The target is a DinB superfamily protein.

Target sequence: MAQGQVGFNGMFVSPDDDPRSDTGWVSERDNLVGYLRDYRLTLELKCAGLDAAQLATRSVAPSAMSLLGLVRHLAGVEQYWFRIYFDGQDVPRLFRAEGRTEWDVEPDQAMVDEAWRAWRAEVAFAEEFVTASDLELVGKGGENLRSILIHMIEEYARHMGHADLLRESVDGRVGQ

Starting minibinder sequence: GPSIELDILKYYGYNPAEITLDDVKEEYPEFDDLEDAKEAIDDYLKDLEDEDKPLSYSVKFKDDNTLTILISFF

A model of the two together, with the target as the first chain:
């Protein structure tokens, strides 16, 4: 039986173990950066404590999604918007092998480790880029940095909703 | 060779969609081979990716008569 769904007041971890912020967001920039940081942390929390087989499980049929697939997907999303779209780097998109995508995963610890390395590298790049850039910076497609930060929050929020269902289906754990 | 354009909103989602050769032939009767249809769909989606559209995709044979298509937006 899963530990009570409300044992942490609807949160996935107890307040003492929660690395996410709850104060200090005054400016527009602080709000955008803060919400995005907390969603990035939520991804780590939702995947924590699971082995490679659990992470690779497509646990909400008939969806192709798995928690490992979400890590790979969000690494690609980070890479696309910050490294490719705004910074203009000509690099291969993550996890695009012949006929395979980010959703084609195996219960393989090396793949899990690769996914986290890629995600952390792209998050680190994105954080540096955002810190150094004006919110009005316009990318090659016409969207500015402000709008893409809002999109990133939206992207993570939708996918953390998916992660909620995937995690619950794997081991019964719930919470935001 | 002949080309195919997709309404990619039909394939948005995390459940791979299925398309048969008969489905393709209803709008593109010049295709009579699933392998040729797959190549045309691949070409179309690759062109979108090469134009830096924020998406990933796969097109795979499910069997001799059916493709699966999955498109994810970034």
């Amino acid at each position: 039986m899963a530990q009570g769904q409300v044992g942490f007041n609807g949160m996935f971890v107890s307040p003492d173990d929660d690395p996410r912020s709850d104060t200090g967001w005054v400016s527009e920039r602080d709000n955008l950066v803060g919400y995005l940081r907390d969603y990035r942390l939520t991804l780590e929390l939702k995947c924590a404590g699971l082995d490679a087989a659990q992470l690779a499980t497509r646990s909400v049929a008939p969806s192709a999604m798995s928690l490992l697939g979400l890590v790979r997907h969000l690494a690609g999303v980070e890479q696309y918007w910050f490294r490719i779209y705004f910074d203009g780097q000509d690099v291969p998109r993550l996890f695009r092998a012949e006929g395979r995508t980010e959703w084609d995963v195996e219960p393989d610890q090396a793949m899990v480790d690769e996914a986290w390395r890629a995600w952390r590298a792209e998050v680190a790049f994105a954080e540096e880029f955002v810190t150094a850039s004006d919110l009005e910076l316009v990318g090659k497609g016409g969207e500015n940095l402000r709008s893409i930060l809002i999109h990133m929050i939206e992207e993570y929020a939708r996918h953390m909703g998916h992660a909620d269902l995937l995690r619950e289906s794997v081991d019964g754990r719930v919470g935001q | 060779g002949p080309s195919i354009e997709l309404d990619i909103l039909k394939y948005y989602g995390y459940n791979p969609a299925e398309i048969t050769l008969d489905d393709v032939k209803e709008e593109y009767p010049e295709f009579d081979d699933l392998e040729d249809a797959k190549e045309a769909i691949d070409d179309y989606l690759k062109d979108l990716e090469d134009e830096d559209k924020p998406l990933s995709y796969s097109v795979k044979f499910k069997d001799d008569n059916t493709l699966t298509i999955l498109i994810s937006f970034f």

All structures and changes in binding described here are computed predictions, not laboratory measurements.

Step 1 makes the binder mutation S72→T in the third strand, where the serine hydrogen-bonds to target W103. Predicted affinity is essentially unchanged, and the starting design remains the parent sequence. Threonine keeps the hydrogen bond and also rests against W103, so the hydroxyl common to both residues may be all that is useful here.

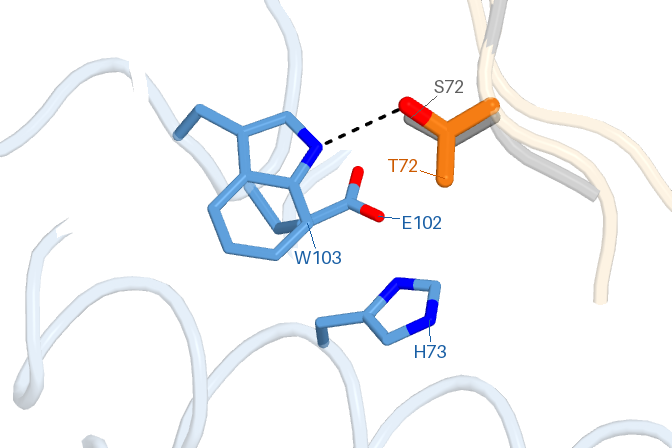
S72→T, with the old side chain in gray, the new one in orange and target H73, E102 and W103 in blue. Each close-up shows one of several predicted models, with close polar atoms joined by dashes; the text follows the consensus of the predictions, so the two can differ.

Step 2 tries S56→K/K60→H in the second strand. Binder S56 hydrogen-bonds to target R96 and E102, and binder K60 forms a salt bridge with target D104. The pair is strongly disfavored by the calculation, which finds no reliable binding position. A lysine beside the target's arginine and the loss of a charge pair could each be responsible.

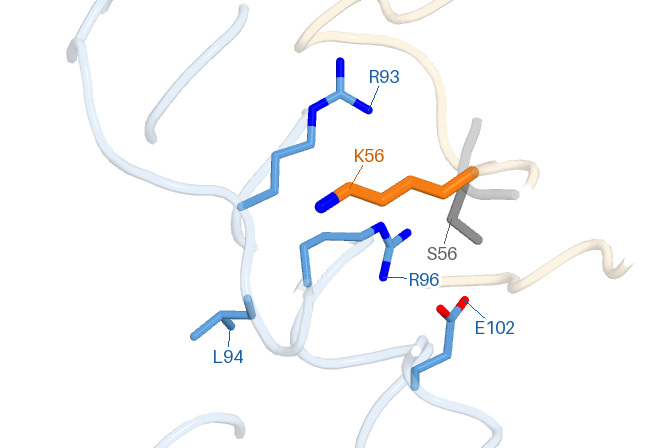
S56→K overlaid on the parent's pose, near target R93, L94, R96 and E102.

Step 3 is N15→V, at a loop residue lying against target P62. Predicted affinity increases, and V15 enters the parent sequence. Valine keeps the contact, while binder Y14 gains a backbone hydrogen bond with target S63. A small nonpolar side chain probably suits the proline ring better than an amide does.

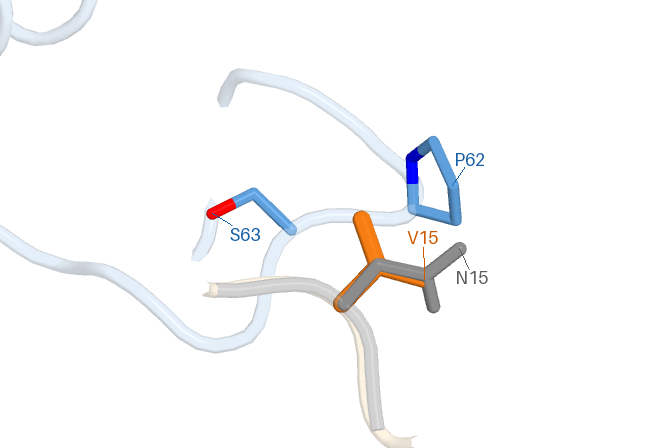
N15→V beside target P62 and S63.

Step 4 combines L55→F/F74→Y. Binder L55, in the second strand, has a backbone hydrogen bond with target R93. The C-terminal F74 sits against target H73, G76, V77 and Y80, with backbone hydrogen bonds to W81 and H151. The predicted effect is positive, and both mutations are carried forward. F55 keeps its bond, and Y74 adds contact with target R93 while giving up G76 and W81. Tyrosine's polar tip may suit the arginine, but this step cannot divide the credit.

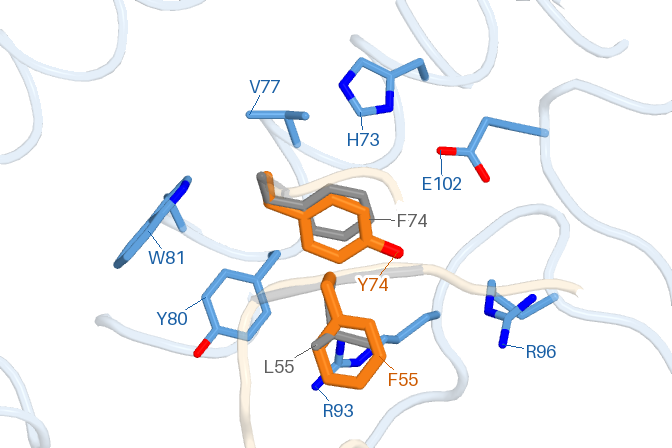
L55→F/F74→Y among target residues including H73, V77, Y80 and R93.

Step 5 tests L9→E/Y74→F. Binder L9 is a loop residue with no persistent target contact, while Y74 touches target H73, V77, Y80 and R93. By the model, the variant is about as likely to bind as the parent sequence, which is retained. E9 finds no steady partner, and F74 loses only R93. The ring may therefore matter more than the hydroxyl, unless the two mutations offset each other.

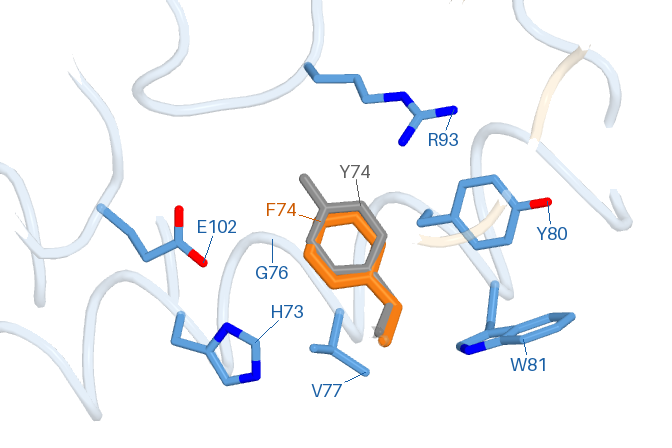
Y74→F with nearby target residues including H73, V77, Y80 and R93.

Step 6 introduces F73→K in the third strand, where the phenylalanine only grazes target H73 and E155. Predicted affinity decreases sharply. K73 makes a backbone hydrogen bond with target H73 and leans on H151, and the binder shifts. Binder A17 and E18 now reach target P62, and binder E49 pairs with target R93, but binder Y14 loses target S63, A64 and M65. The cost may come from this displacement more than from lysine itself.

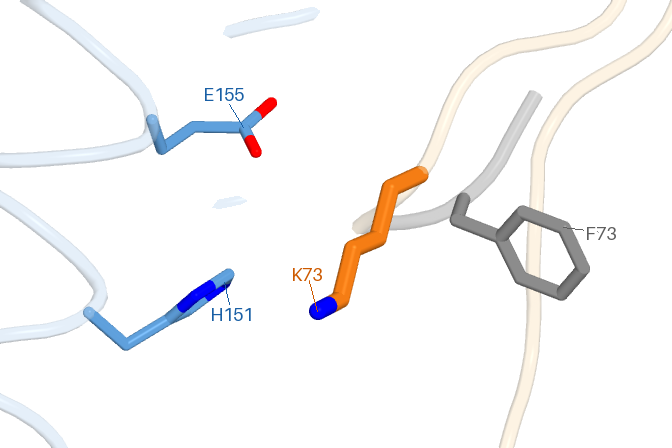
F73→K near target H151 and E155.

In step 7, F55→Y/K60→N alters the binder residues that make a backbone hydrogen bond with target R93 and a salt bridge with target D104, respectively. The predicted effect is strongly negative, and the binder cannot be placed with confidence. Neutral asparagine cannot replace the salt bridge, a plausible cause, although the added hydroxyl at position 55 may also contribute.

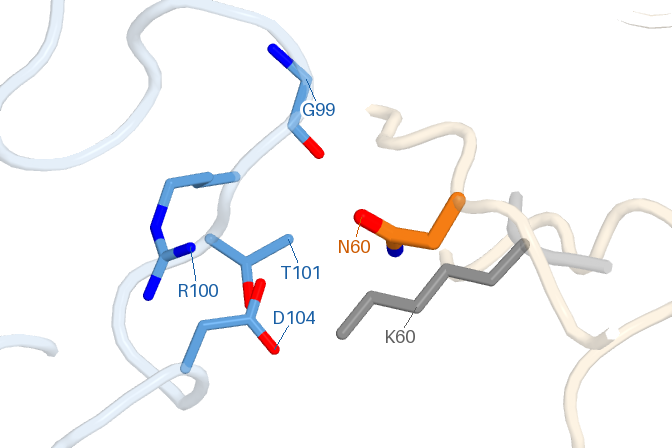
K60→N beside target G99, R100, T101 and D104.

Step 8 makes F55→G alone, at a residue whose only steady contact is its backbone hydrogen bond with target R93. The calculation heavily disfavors it and yields no dependable complex. Lost side-chain contacts do not explain this. Glycine may instead loosen the strand that presents the backbone to the target.

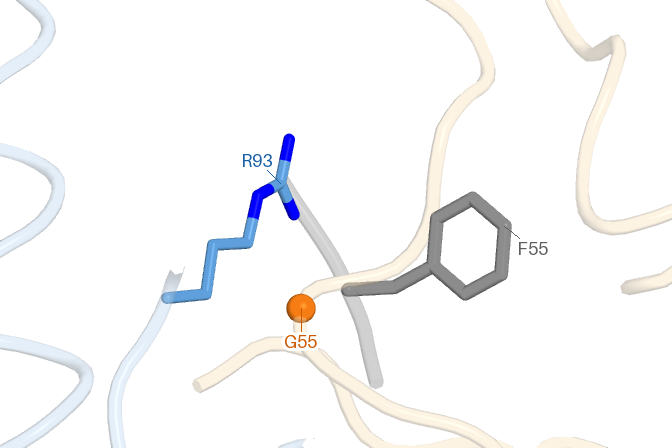
F55→G superimposed on the parent's pose, next to target R93.

Step 9 pairs D52→A/S72→T. Binder D52, in a loop, forms salt bridges with target R93 and K140 and a backbone hydrogen bond with Y80, while binder S72 bonds to target W103. The variant is less likely to bind, by the model. A52 keeps only the backbone bond, and T72 keeps its hydrogen bond while touching target H73 and W103. Since S72→T was neutral in the starting design, the missing negative charge is the likelier cause.

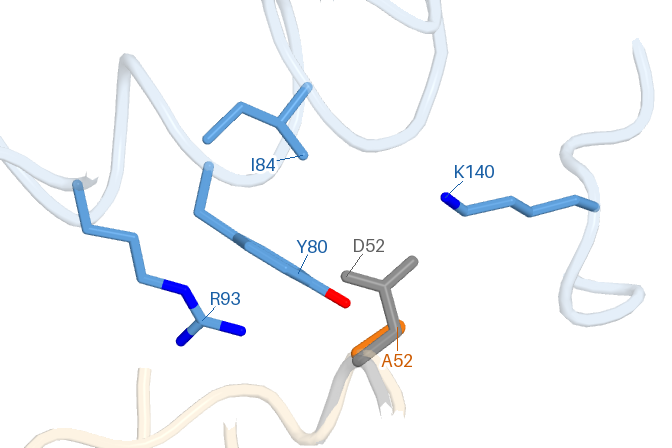
D52→A with target Y80, I84, R93 and K140.

Step 10 applies D52→F/Y74→F, replacing the same salt-bridging aspartate and the tyrosine that lies against target H73, V77, Y80 and R93. Predicted affinity decreases. F52 merely brushes target Y80, F74 exchanges target R93 for G76, and binder E49 trades its backbone bond with R93 for a salt bridge. Y74→F was tolerated in step 5, which again points toward the loss of the aspartate.

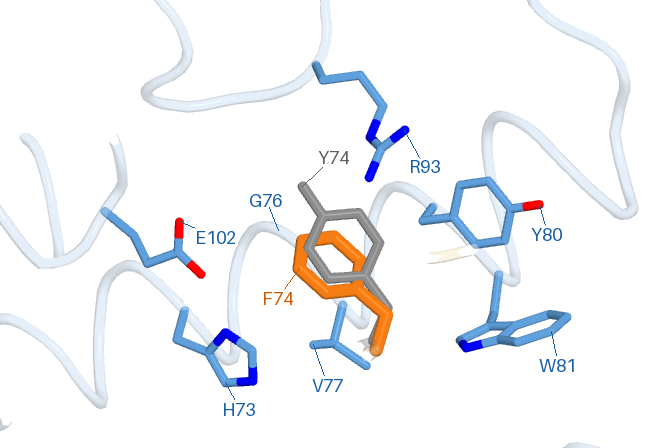
Y74→F among target residues including H73, G76, V77 and Y80.

Step 11 changes two strand neighbors, S72→A/F73→L. The serine hydrogen-bonds to target W103, and the phenylalanine has only marginal contact with target H73 and E155. By the model, binding becomes much less likely, with no well-defined arrangement of the two chains. Alanine lacks the bonding hydroxyl, and leucine might support the strand differently, but the effects cannot be separated.

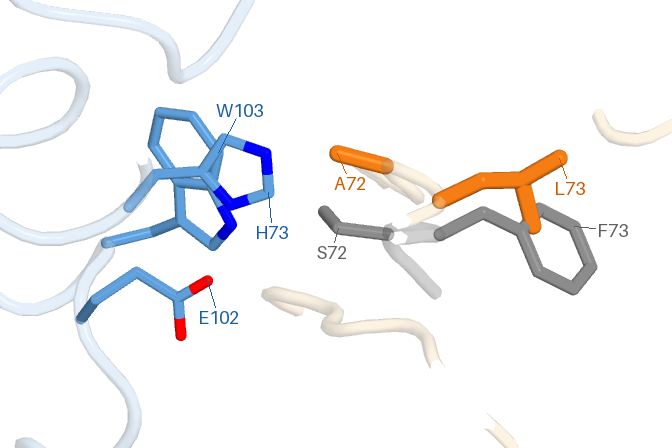
S72→A/F73→L near target H73, E102 and W103.

Step 12 is Y14→K/S72→I. Binder Y14 has backbone hydrogen bonds with target S63 and A64 and nestles against M65, H159 and H162, while binder S72 bonds to target W103. The predicted effect is large and negative, leaving no trustworthy pose to inspect. Lysine probably cannot fill the place of a flat ring, and isoleucine has no hydroxyl, so either could account for the result.

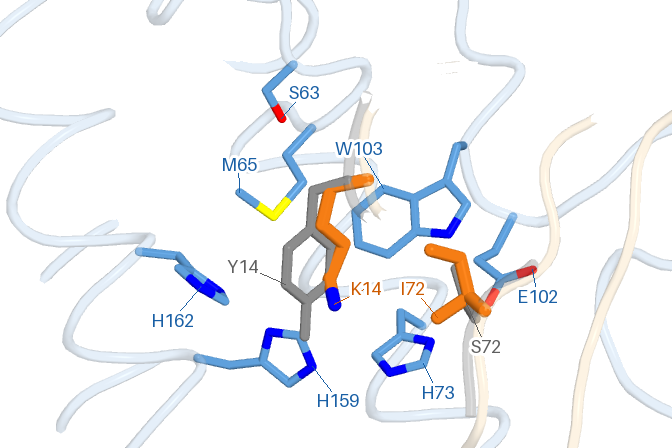
Y14→K/S72→I with target residues including M65, W103, H159 and H162.

Step 13 tries Y74→M, replacing the ring that meets target H73, V77, Y80 and R93. Predicted affinity decreases steeply. Of those four, methionine touches only V77, though it has backbone hydrogen bonds with target W81 and H151. Binder E49 gains a salt bridge with target R93, but binder E49, D52 and K53 lose their backbone bonds with target R93 or Y80. A broad ring seems to seat this whole region in a way a flexible chain cannot.

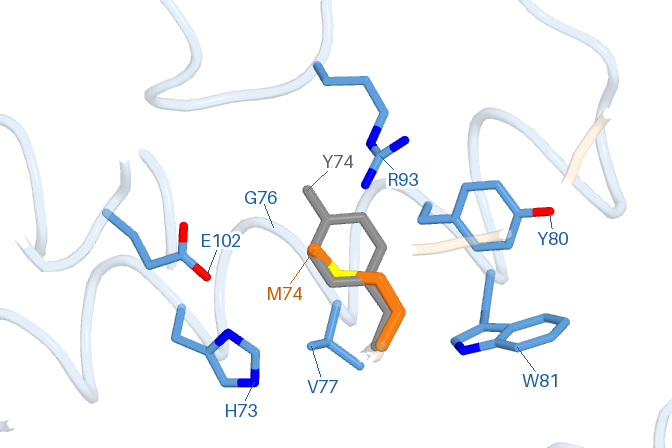
Y74→M beside target residues including V77, Y80, W81 and R93.

Step 14 substitutes the same tyrosine on the same target patch, with Y74→R. It is strongly disfavored by the calculation, and no convincing pose emerges. A flexible cation is probably a poor match for target V77 and Y80, and may be repelled by target R93.

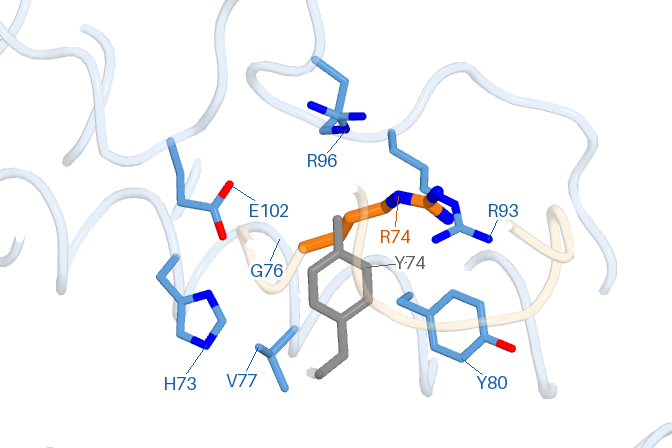
Y74→R laid over the parent's pose, with target residues including V77, Y80, R93 and R96.

Step 15 makes D52→G/K60→Y. Binder D52 pairs with target R93 and K140, and binder K60 with target D104. The variant is far less likely to bind, by the model. G52 retains the backbone bond with target Y80, Y60 has no lasting contact, and binder Y14 loses its bond with target S63. Removing salt bridges at two separate sites likely explains the size of the drop.

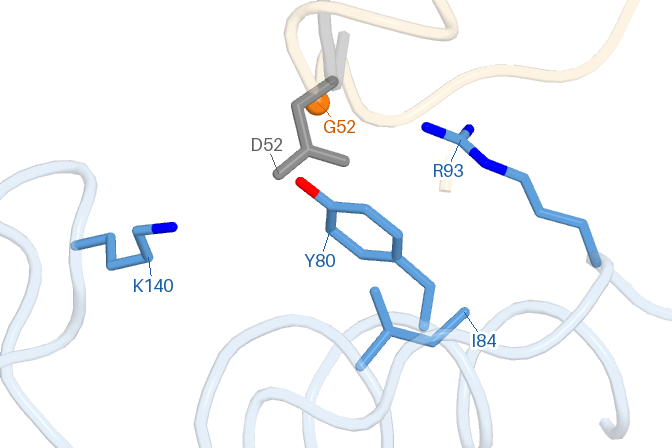
D52→G near target Y80, I84, R93 and K140.

Step 16 applies L9→E/F73→K to the parent sequence, still that of step 4. Binder L9 has no steady partner, and F73 lightly touches target H73 and E155. Predicted affinity increases, and both mutations are kept. E9 still makes no stable contact, and K73 only skims the same two residues. Binder D52 gains packing against target K140, binder Y74 exchanges target R93 for G76, and binder P16 leaves target A64.

These contacts do not explain the gain. F73→K alone was strongly disfavored, and L9→E brought no benefit alongside Y74→F, so the effect appears to depend on the combination. The glutamate may balance the added positive charge and help avoid the shift seen in step 6.

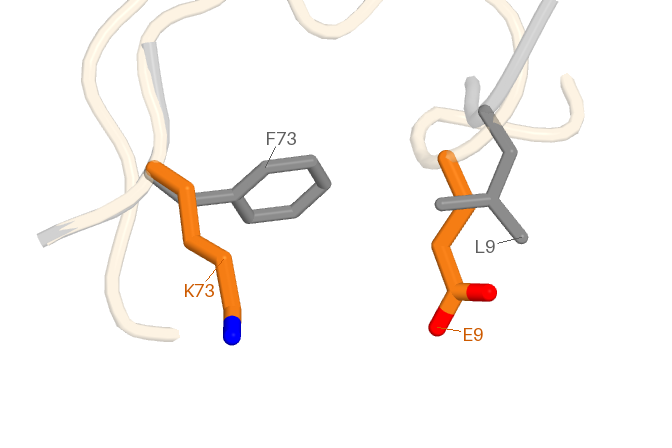
L9→E/F73→K, with no target residue near enough to be drawn.

The best design is that of step 16. It carries L9→E/N15→V/L55→F/F73→K/F74→Y, has a confidently modelled interface, and is predicted to be far more likely to bind than the starting design.

Final sequence: GPSIELDIEKYYGYVPAEITLDDVKEEYPEFDDLEDAKEAIDDYLKDLEDEDKPFSYSVKFKDDNTLTILISKY

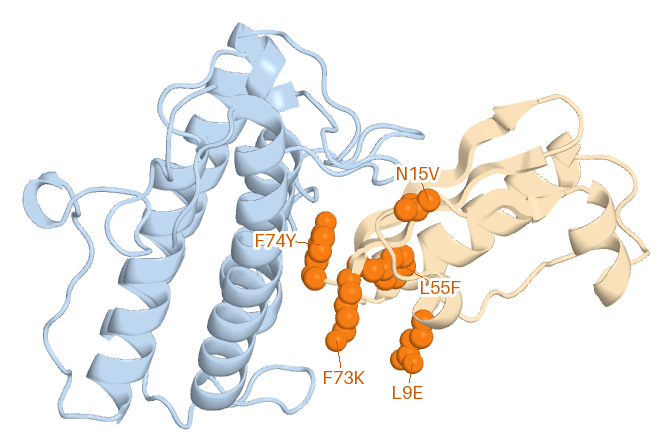
The final complex, with the target in pale blue, the binder in pale orange and the side chains that differ from the start as orange spheres.

Against this target, the predictions favor two aromatic anchors. Binder position 74 calls for tyrosine or phenylalanine against target H73, G76, V77 and Y80. Binder Y14 lies against target M65, W103, H159 and H162, although its only replacement came with a second mutation. Next to it, valine at binder position 15 is preferred to asparagine against target P62.

Around these anchors, the favored designs match the target's charges, with binder E49 facing target R96, binder D52 facing target K140 and binder K60 facing target D104. They also keep small hydroxyl side chains: serine at binder position 56 for target E102, and serine or threonine at 72 for target W103. Support for these polar contacts comes mostly from paired mutations, and E49 was never varied. Target R93 takes backbone hydrogen bonds from binder positions 49, 53 and 55, and a bulky hydrophobic residue at 55 appears to support that arrangement.

The calculations disfavor glycine at binder position 55, methionine or arginine at 74, and every tested combination that removes the charge at 52 or 60. They favor lysine at 73 only in the company of glutamate at 9, so residues at or beyond the edge of the interface are worth judging in combination.